Substitutions in a helical minibinder against a DUF1934 domain-containing protein

The site on this DUF1934 domain-containing protein from Bacillota poses a mixed chemical problem. Its strands present a patch of nonpolar side chains, bordered by polar and charged residues, many of them acidic. A binder has to cover the patch while accommodating groups that are costly to remove from water.

Target sequence: MAKIPIRIHMISNDTVQDFETFGIYDANLGILKYVDCDSSKTHVLLDFHNGTLTRENKDIKFILTFDINKDKILNCKLKEMNQILSFNLKTISLEQQEHLFRVSYEIIVERETISKIYYEINY

Starting minibinder, 75 residues: MDADEVVEYIEEVIDKNFEDLSEKEIQKMEPVVKFFLDNQKKIIKKGKIDLLKLEEYVKFVTKFLEYQKKKEKEK

In the starting design, binder helix 4 lays Leu51, Leu54 and Val58 across target Ile60, Phe62, Leu74, Leu78 and Phe87, while helices 2 and 3 reach target Met81, Gln83 and Leu85. All structures and binding outcomes here are computed, and none is measured. Each candidate is compared with the parent, the best design so far, and its substitutions carry forward only when it becomes the new parent.

The first candidate, p.Lys69Phe, replaces a helix 4 lysine that forms a salt bridge with target Glu80. Next to the parent, it is predicted to bind worse. The phenylalanine finds no lasting partner, and binder Leu65 also loses contact with target Glu80. The likely cost is a charge pair given up for a ring with nothing to rest against.

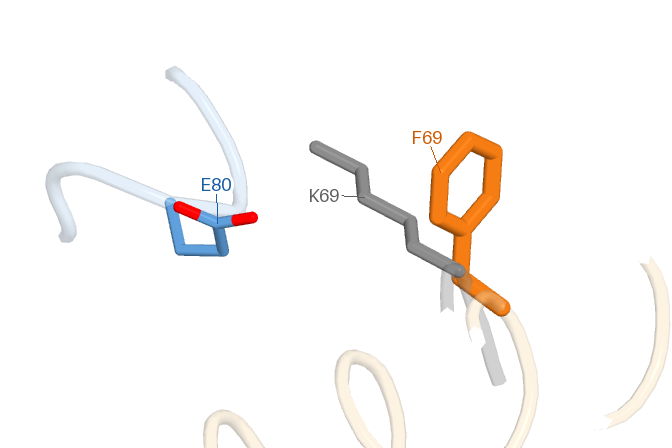
The p.Lys69Phe site with target Glu80, showing the old side chain in gray, the new one in orange and the target in blue. Only one of the repeated predictions is pictured each time, with dashes for its possible hydrogen bonds; the description keeps to bonds found in a majority of the models.

The substitution p.Lys59Asn shortens a helix 4 residue that hydrogen-bonds to target Ser39. In terms of predicted binding, it makes the design far inferior to the parent. No reliable placement on the target emerges, so new contacts cannot be read. Lysine's reach and charge may suit this loop, which also carries target Asp38.

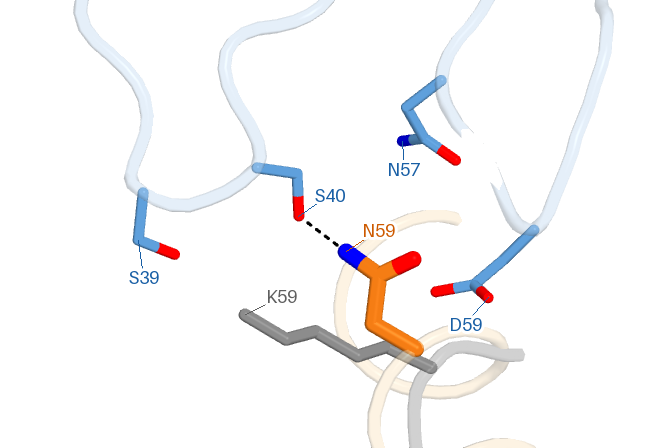
The p.Lys59Asn site with target Ser39, Ser40, Asn57 and Asp59.

In helix 2, p.Leu37Glu puts an acid in place of a leucine lying against target Met81. The substitution raises predicted affinity, and this candidate becomes the parent. The glutamate keeps that contact, and its backbone gains a hydrogen bond to target Gln83. A better seating of the main chain may therefore matter more than the charge.

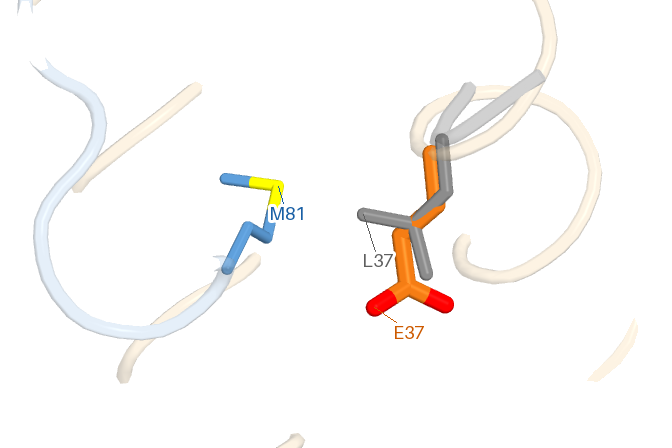
The p.Leu37Glu site with target Met81.

The candidate p.Glu55Pro alters a helix 4 glutamate that pairs with target Arg55, lies near the like-charged Asp38 and touches Ile60 and Phe62. Compared with the parent, it is expected to bind far worse. Proline keeps the nonpolar contacts but loses the salt bridge, and the bond from binder Glu37 to target Gln83 disappears. Lacking a backbone amide hydrogen, proline probably also disturbs the helix.

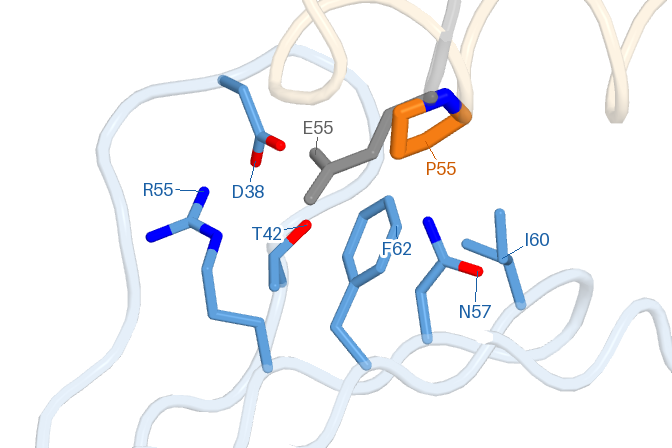
The p.Glu55Pro site with target Asp38, Arg55, Ile60 and Phe62.

In helix 3, p.Lys41Ile replaces a lysine that touches target Leu85 and Val109 and hydrogen-bonds to the backbone of Ser86. For modelled binding, it leaves the design about on par with the parent, which is retained. Isoleucine keeps only the Val109 contact, suggesting that the lysine's hydrogen bond brings little net benefit.

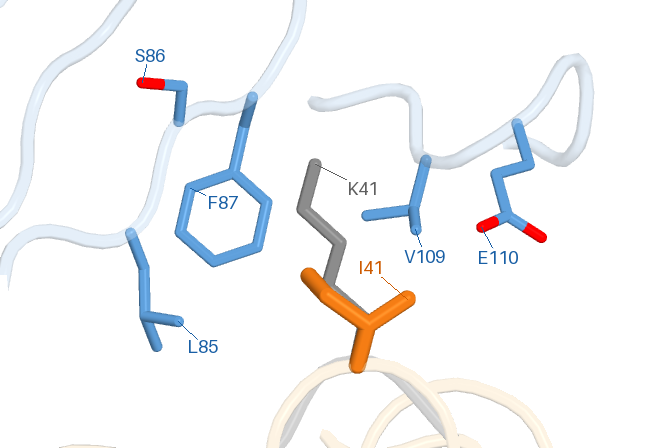
The p.Lys41Ile site with target Leu85, Ser86 and Val109.

The pair p.Glu37Asp/p.Glu55Gln changes both the glutamate beside target Met81 and Gln83 and the one paired with target Arg55. Predicted affinity is essentially unchanged, and the parent stays. Binder Asp37 keeps the methionine contact but loses the backbone bond, while binder Gln55 hydrogen-bonds to target Asp38, Thr42 and Arg55. These bonds may compensate for the lost salt bridge, although the two substitutions could also offset each other.

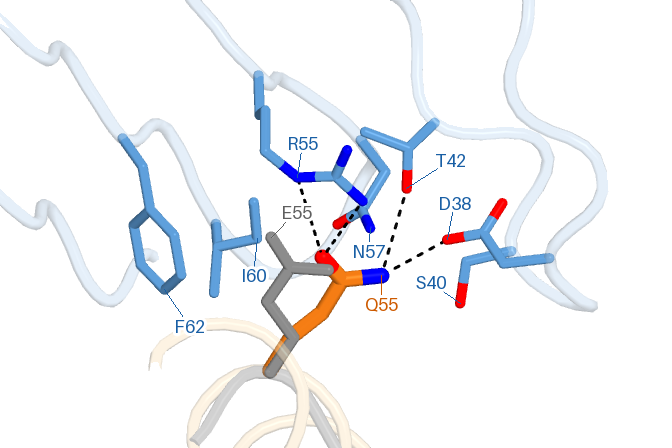
The p.Glu55Gln site with target Asp38, Thr42 and Arg55.

In p.Ile49Ser/p.Val61Arg, the residues replaced are a loop isoleucine that grazes target Ile114 and Ser115 and a helix 4 valine resting on target Met81. Relative to the parent, this candidate is predicted to bind far worse. Its bound arrangement is uncertain. Arginine may be too large and polar beside the methionine, or serine may loosen the binder's loop.

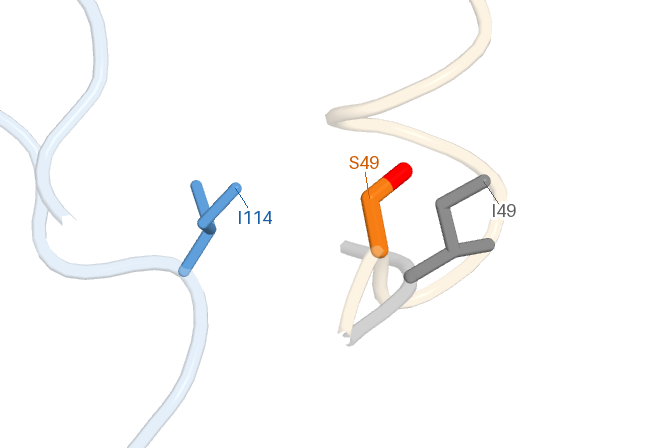
The p.Ile49Ser site with target Ile114.

The candidate p.Phe36Trp/p.Leu51Ala/p.Lys69Val changes a phenylalanine on target Met81, a leucine among target Phe62, Leu74, Phe87 and Ile107, and the lysine paired with target Glu80. In computed binding, it is far inferior to the parent. The complex cannot be modelled with confidence. Alanine plausibly leaves a gap over the nonpolar patch, but the larger ring and the missing charge may contribute too.

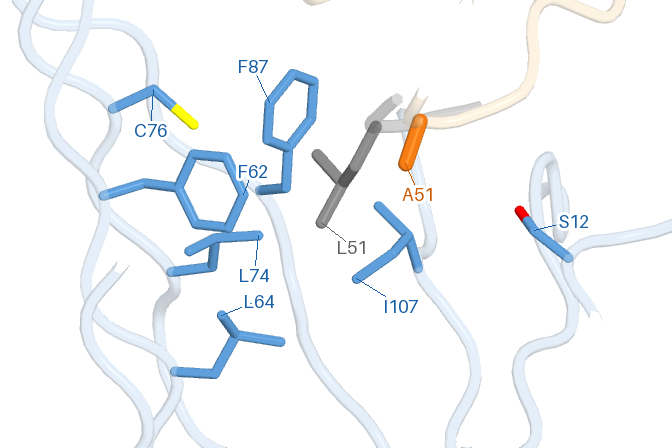
The p.Leu51Ala site, overlaid on the parent's pose, with target Phe62, Leu74, Phe87 and Ile107.

Along helix 4, p.Glu55Arg/p.Leu65Ile/p.Lys69His replaces the partner of target Arg55 and two residues that contact target Glu80. Together they sharply lower predicted affinity. No dependable binding geometry results. Placing an arginine opposite the target's own is a likely source of repulsion, though this combination does not isolate it.

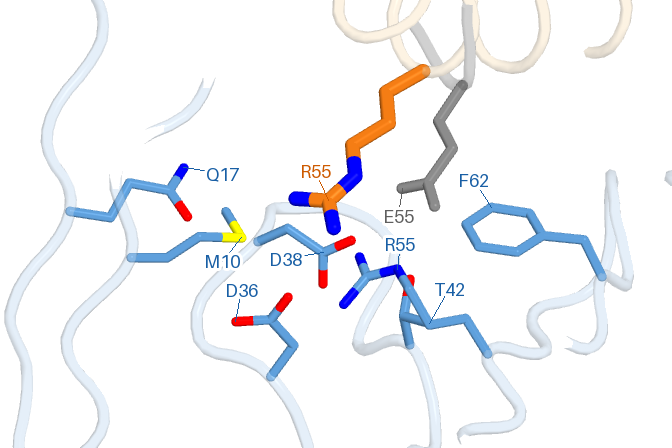
The p.Glu55Arg site, overlaid on the parent's pose, with target Asp36, Asp38, Arg55 and Phe62.

With p.Glu55Ala/p.Lys59Val/p.Glu66Ile, nonpolar side chains replace the partners of target Arg55, Ser39 and Lys58, respectively. Next to the parent, the variant is expected to bind far worse. Its position on the target is unresolved. Removing these polar groups together probably leaves the charged border poorly matched, with no single substitution identifiable as the cause.

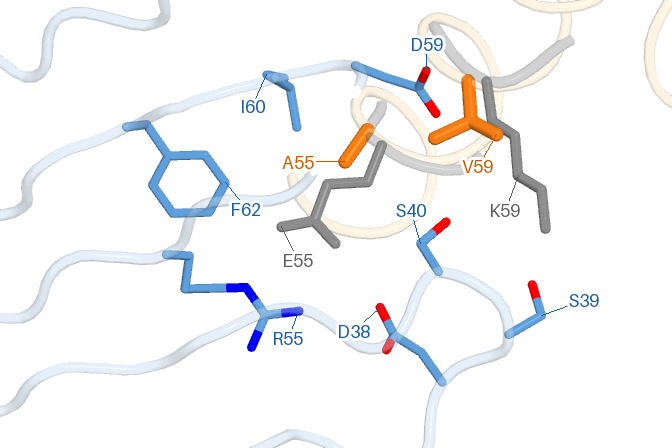
The p.Glu55Ala/p.Lys59Val sites, overlaid on the parent's pose, with target Asp38, Ser39, Arg55 and Asp59.

The substitution p.Gln68Val affects a helix 4 residue with no persistent target contact. In terms of predicted binding, it makes the design inferior to the parent. Valine also stays clear of the target, while packing shifts elsewhere, including a move of binder Leu54 from target Phe87 to Phe62. Local contacts do not explain the result, although valine's low helix propensity might.

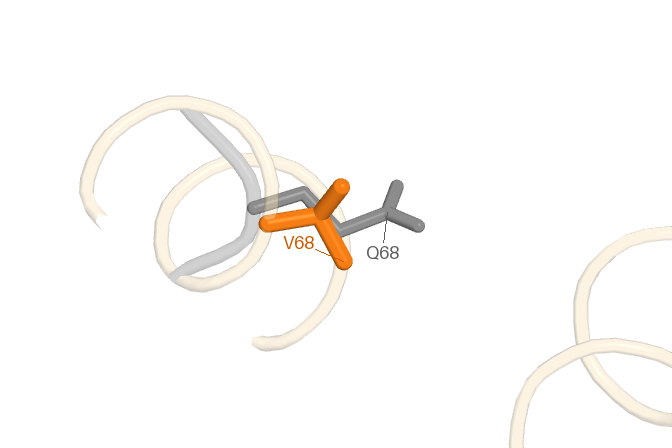
The p.Gln68Val site, with no target residue near enough to draw.

Also in helix 4, p.Lys53Arg/p.Thr62Ser changes a lysine with no stable target partner and a threonine touching target Asp59 and Glu80. The pair raises predicted affinity, and the candidate becomes the parent. Binder Arg53 likewise has no partner, and binder Ser62 touches only target Glu80 in this model. The contacts offer no clear reason for the gain, and neither substitution can be credited alone.

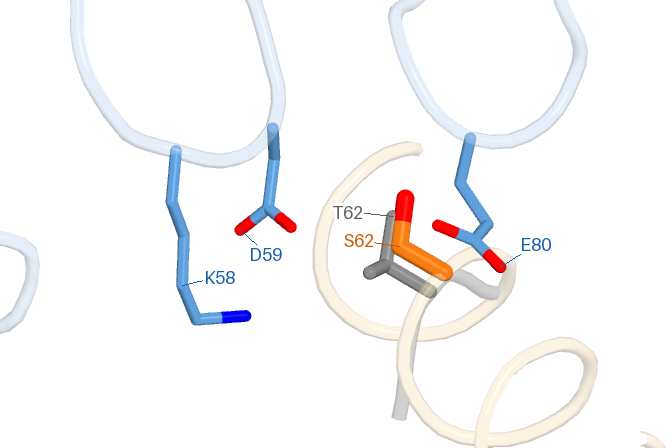
The p.Thr62Ser site with target Lys58, Asp59 and Glu80.

The candidate p.Glu55Tyr replaces the glutamate that, in this parent, pairs with target Arg55 near Asp38 and touches Phe62. It is modelled to bind worse than the parent. Tyrosine lies against target Ile60 and Phe62 but forms no polar bond. Extra nonpolar contact apparently does not make up for leaving the target's arginine without this partner.

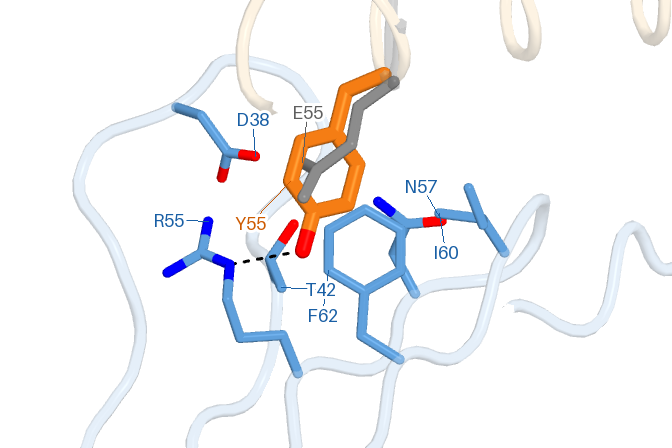
The p.Glu55Tyr site with target Asp38, Arg55, Ile60 and Phe62.

The substitution p.Glu66Arg reverses a helix 4 charge that pairs with target Lys58 but sits close to the acidic Asp59 and Glu80. For predicted binding, the design is superior and becomes the new parent. Arginine forms salt bridges with both target acids and lies along Glu80, though it is now near the like-charged Lys58. This part of the border seems, on balance, to prefer a positive charge.

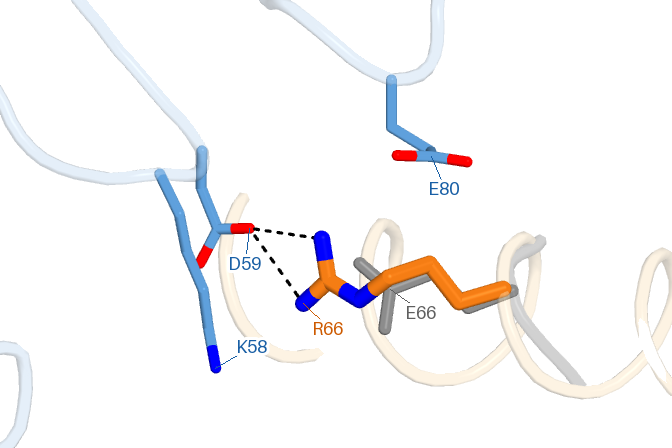
The p.Glu66Arg site with target Lys58, Asp59 and Glu80.

On this parent, p.Lys59Asn again replaces the lysine bonded to target Ser39. The substitution lowers computed affinity. Asparagine instead hydrogen-bonds to target Ser40 and touches Asp59, while binder helix 3 loses contacts with target Leu85 and Val109. The penalty is smaller than before, perhaps because the intervening substitutions steady the complex, but lysine is favored in both backgrounds.

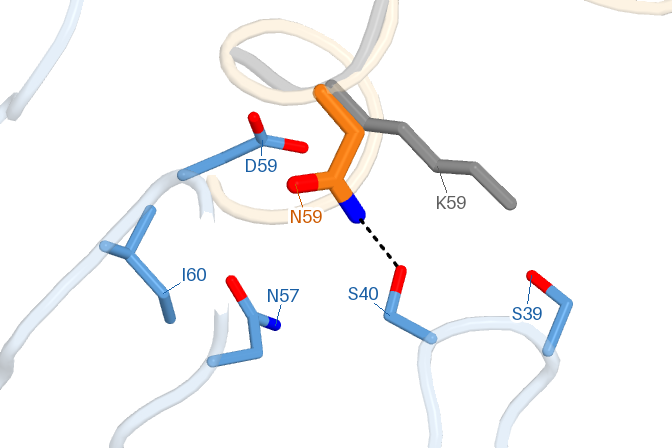
The p.Lys59Asn site with target Ser39, Ser40, Asp59 and Ile60.

Toward the end of helix 4, p.Lys71Leu replaces a lysine that makes no sustained contact with the target. The variant is predicted to bind about as well as the parent, which is kept. Leucine gains no partner either, consistent with a position outside the interface.

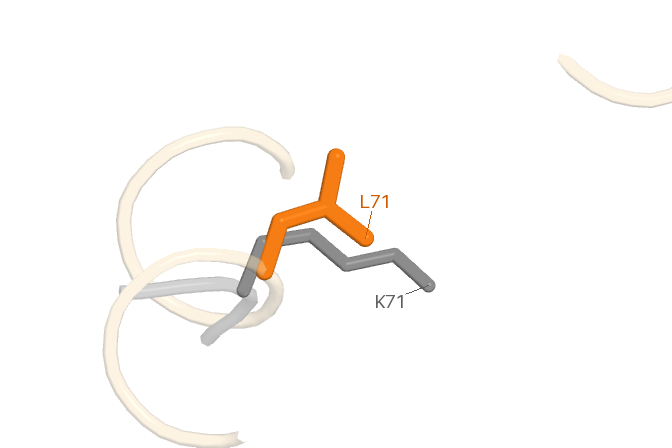
The p.Lys71Leu site, with no target residue close enough to show.

The candidate p.Phe36Arg/p.Val58Ile/p.Ser62Met changes the ring on target Met81, the valine on target Ile60 and Leu78, and the serine now touching target Asp59 and Glu80. In expected binding, it is far inferior to the parent. The model yields no trustworthy complex. Larger side chains on successive turns of helix 4 may crowd the interface, and arginine may be a poor replacement for the ring.

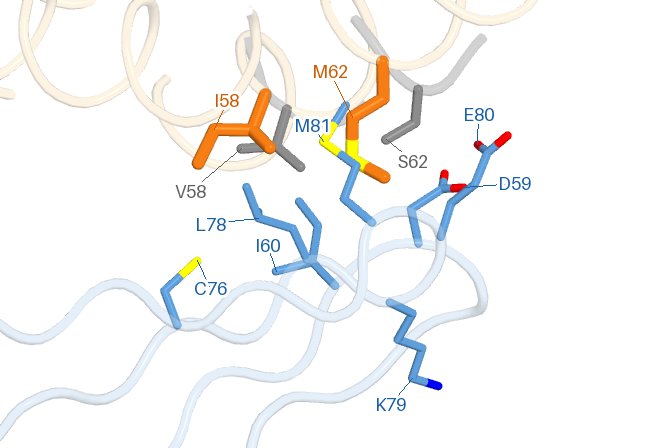
The p.Val58Ile/p.Ser62Met sites with target Asp59, Ile60, Leu78 and Glu80.

In p.Lys41Ile/p.Leu54Tyr/p.Leu65Ile, the residues replaced are the lysine beside target Leu85, Ser86 and Val109, a leucine on target Phe87 and a leucine on target Glu80. The combination raises predicted affinity and becomes the parent. Binder Ile41 touches target Phe87, Val109 and Glu110, binder Tyr54 spans target Phe62 and Phe87, and binder Ile65 stays on target Glu80. Binder Asp50 also switches its hydrogen bond from target Ser12 to Asn13. Aromatic packing by the tyrosine is a plausible contributor, particularly as p.Lys41Ile alone is neutral in an earlier parent, but no candidate isolates it.

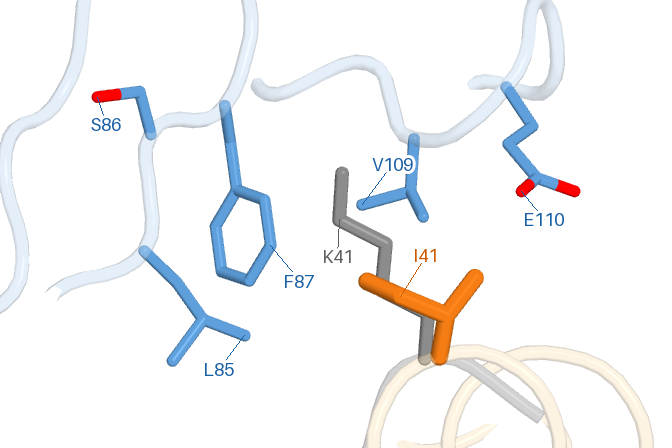
The p.Lys41Ile site with target Phe87, Val109 and Glu110.

The substitution p.Arg66Ile replaces the arginine that bridges target Asp59 and Glu80 and lies against Lys58. Next to the parent, the variant is predicted to bind far worse. Isoleucine retains only packing against target Glu80, which supports the inference that the salt bridges account for much of arginine's value here.

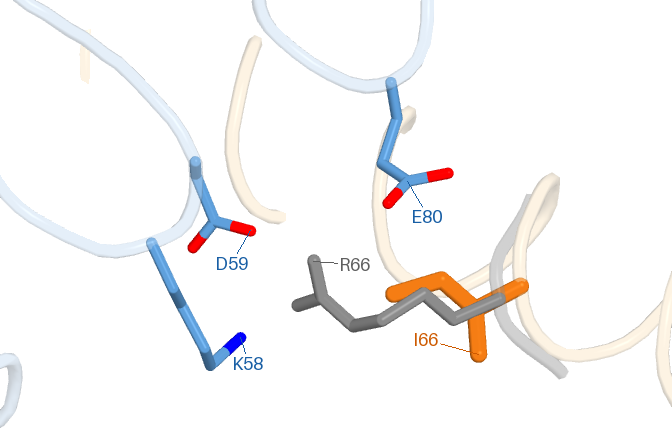
The p.Arg66Ile site with target Lys58, Asp59 and Glu80.

The best design overall carries p.Leu37Glu/p.Lys41Ile/p.Lys53Arg/p.Leu54Tyr/p.Thr62Ser/p.Leu65Ile/p.Glu66Arg. It is predicted to bind far better than the starting design, and its interface is modelled with confidence.

Final sequence: MDADEVVEYIEEVIDKNFEDLSEKEIQKMEPVVKFFEDNQIKIIKKGKIDLLRYEEYVKFVSKFIRYQKKKEKEK

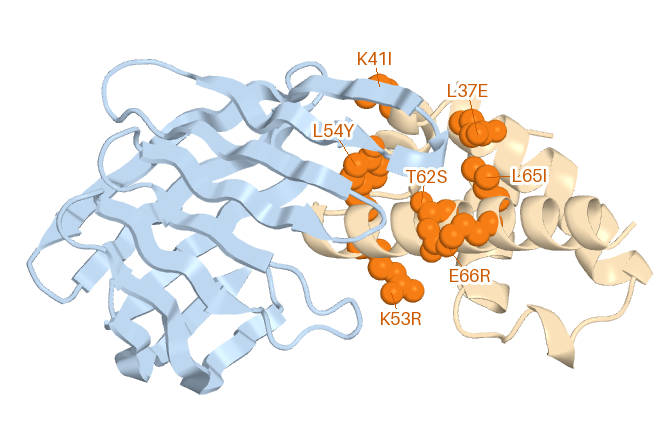
The whole final complex, with the target in pale blue, the binder in pale orange and side chains that differ from the start as orange spheres.

The predictions favor a binder whose helix 4 covers the target's nonpolar strands. Binder Leu51 sits among target Phe62, Leu74 and Ile107, binder Tyr54 meets target Phe62 and Phe87, and binder Val58 rests on target Ile60, Leu78 and Met81. On the flanks, binder Phe36 and Val61 cover target Met81, binder Ile41 and Ile44 cover target Phe87, and binder Glu37 and Gln40 hydrogen-bond to target Gln83. Support for most of the nonpolar choices comes from contacts and combined substitutions, so their individual weights are uncertain.

At the border, the predictions favor matched polar groups: arginine at binder position 66 for target Asp59 and Glu80, lysine at 69 for target Glu80, lysine at 59 for target Ser39, and glutamate, or possibly glutamine, at 55 for target Arg55. They argue against proline or tyrosine at binder position 55, asparagine at 59, valine at 68, and nonpolar replacements for the positive charges at 66 and 69. More tentatively, they disfavor shrinking position 51, enlarging 58 and 62 together, and placing arginine at 36, 55 or 61.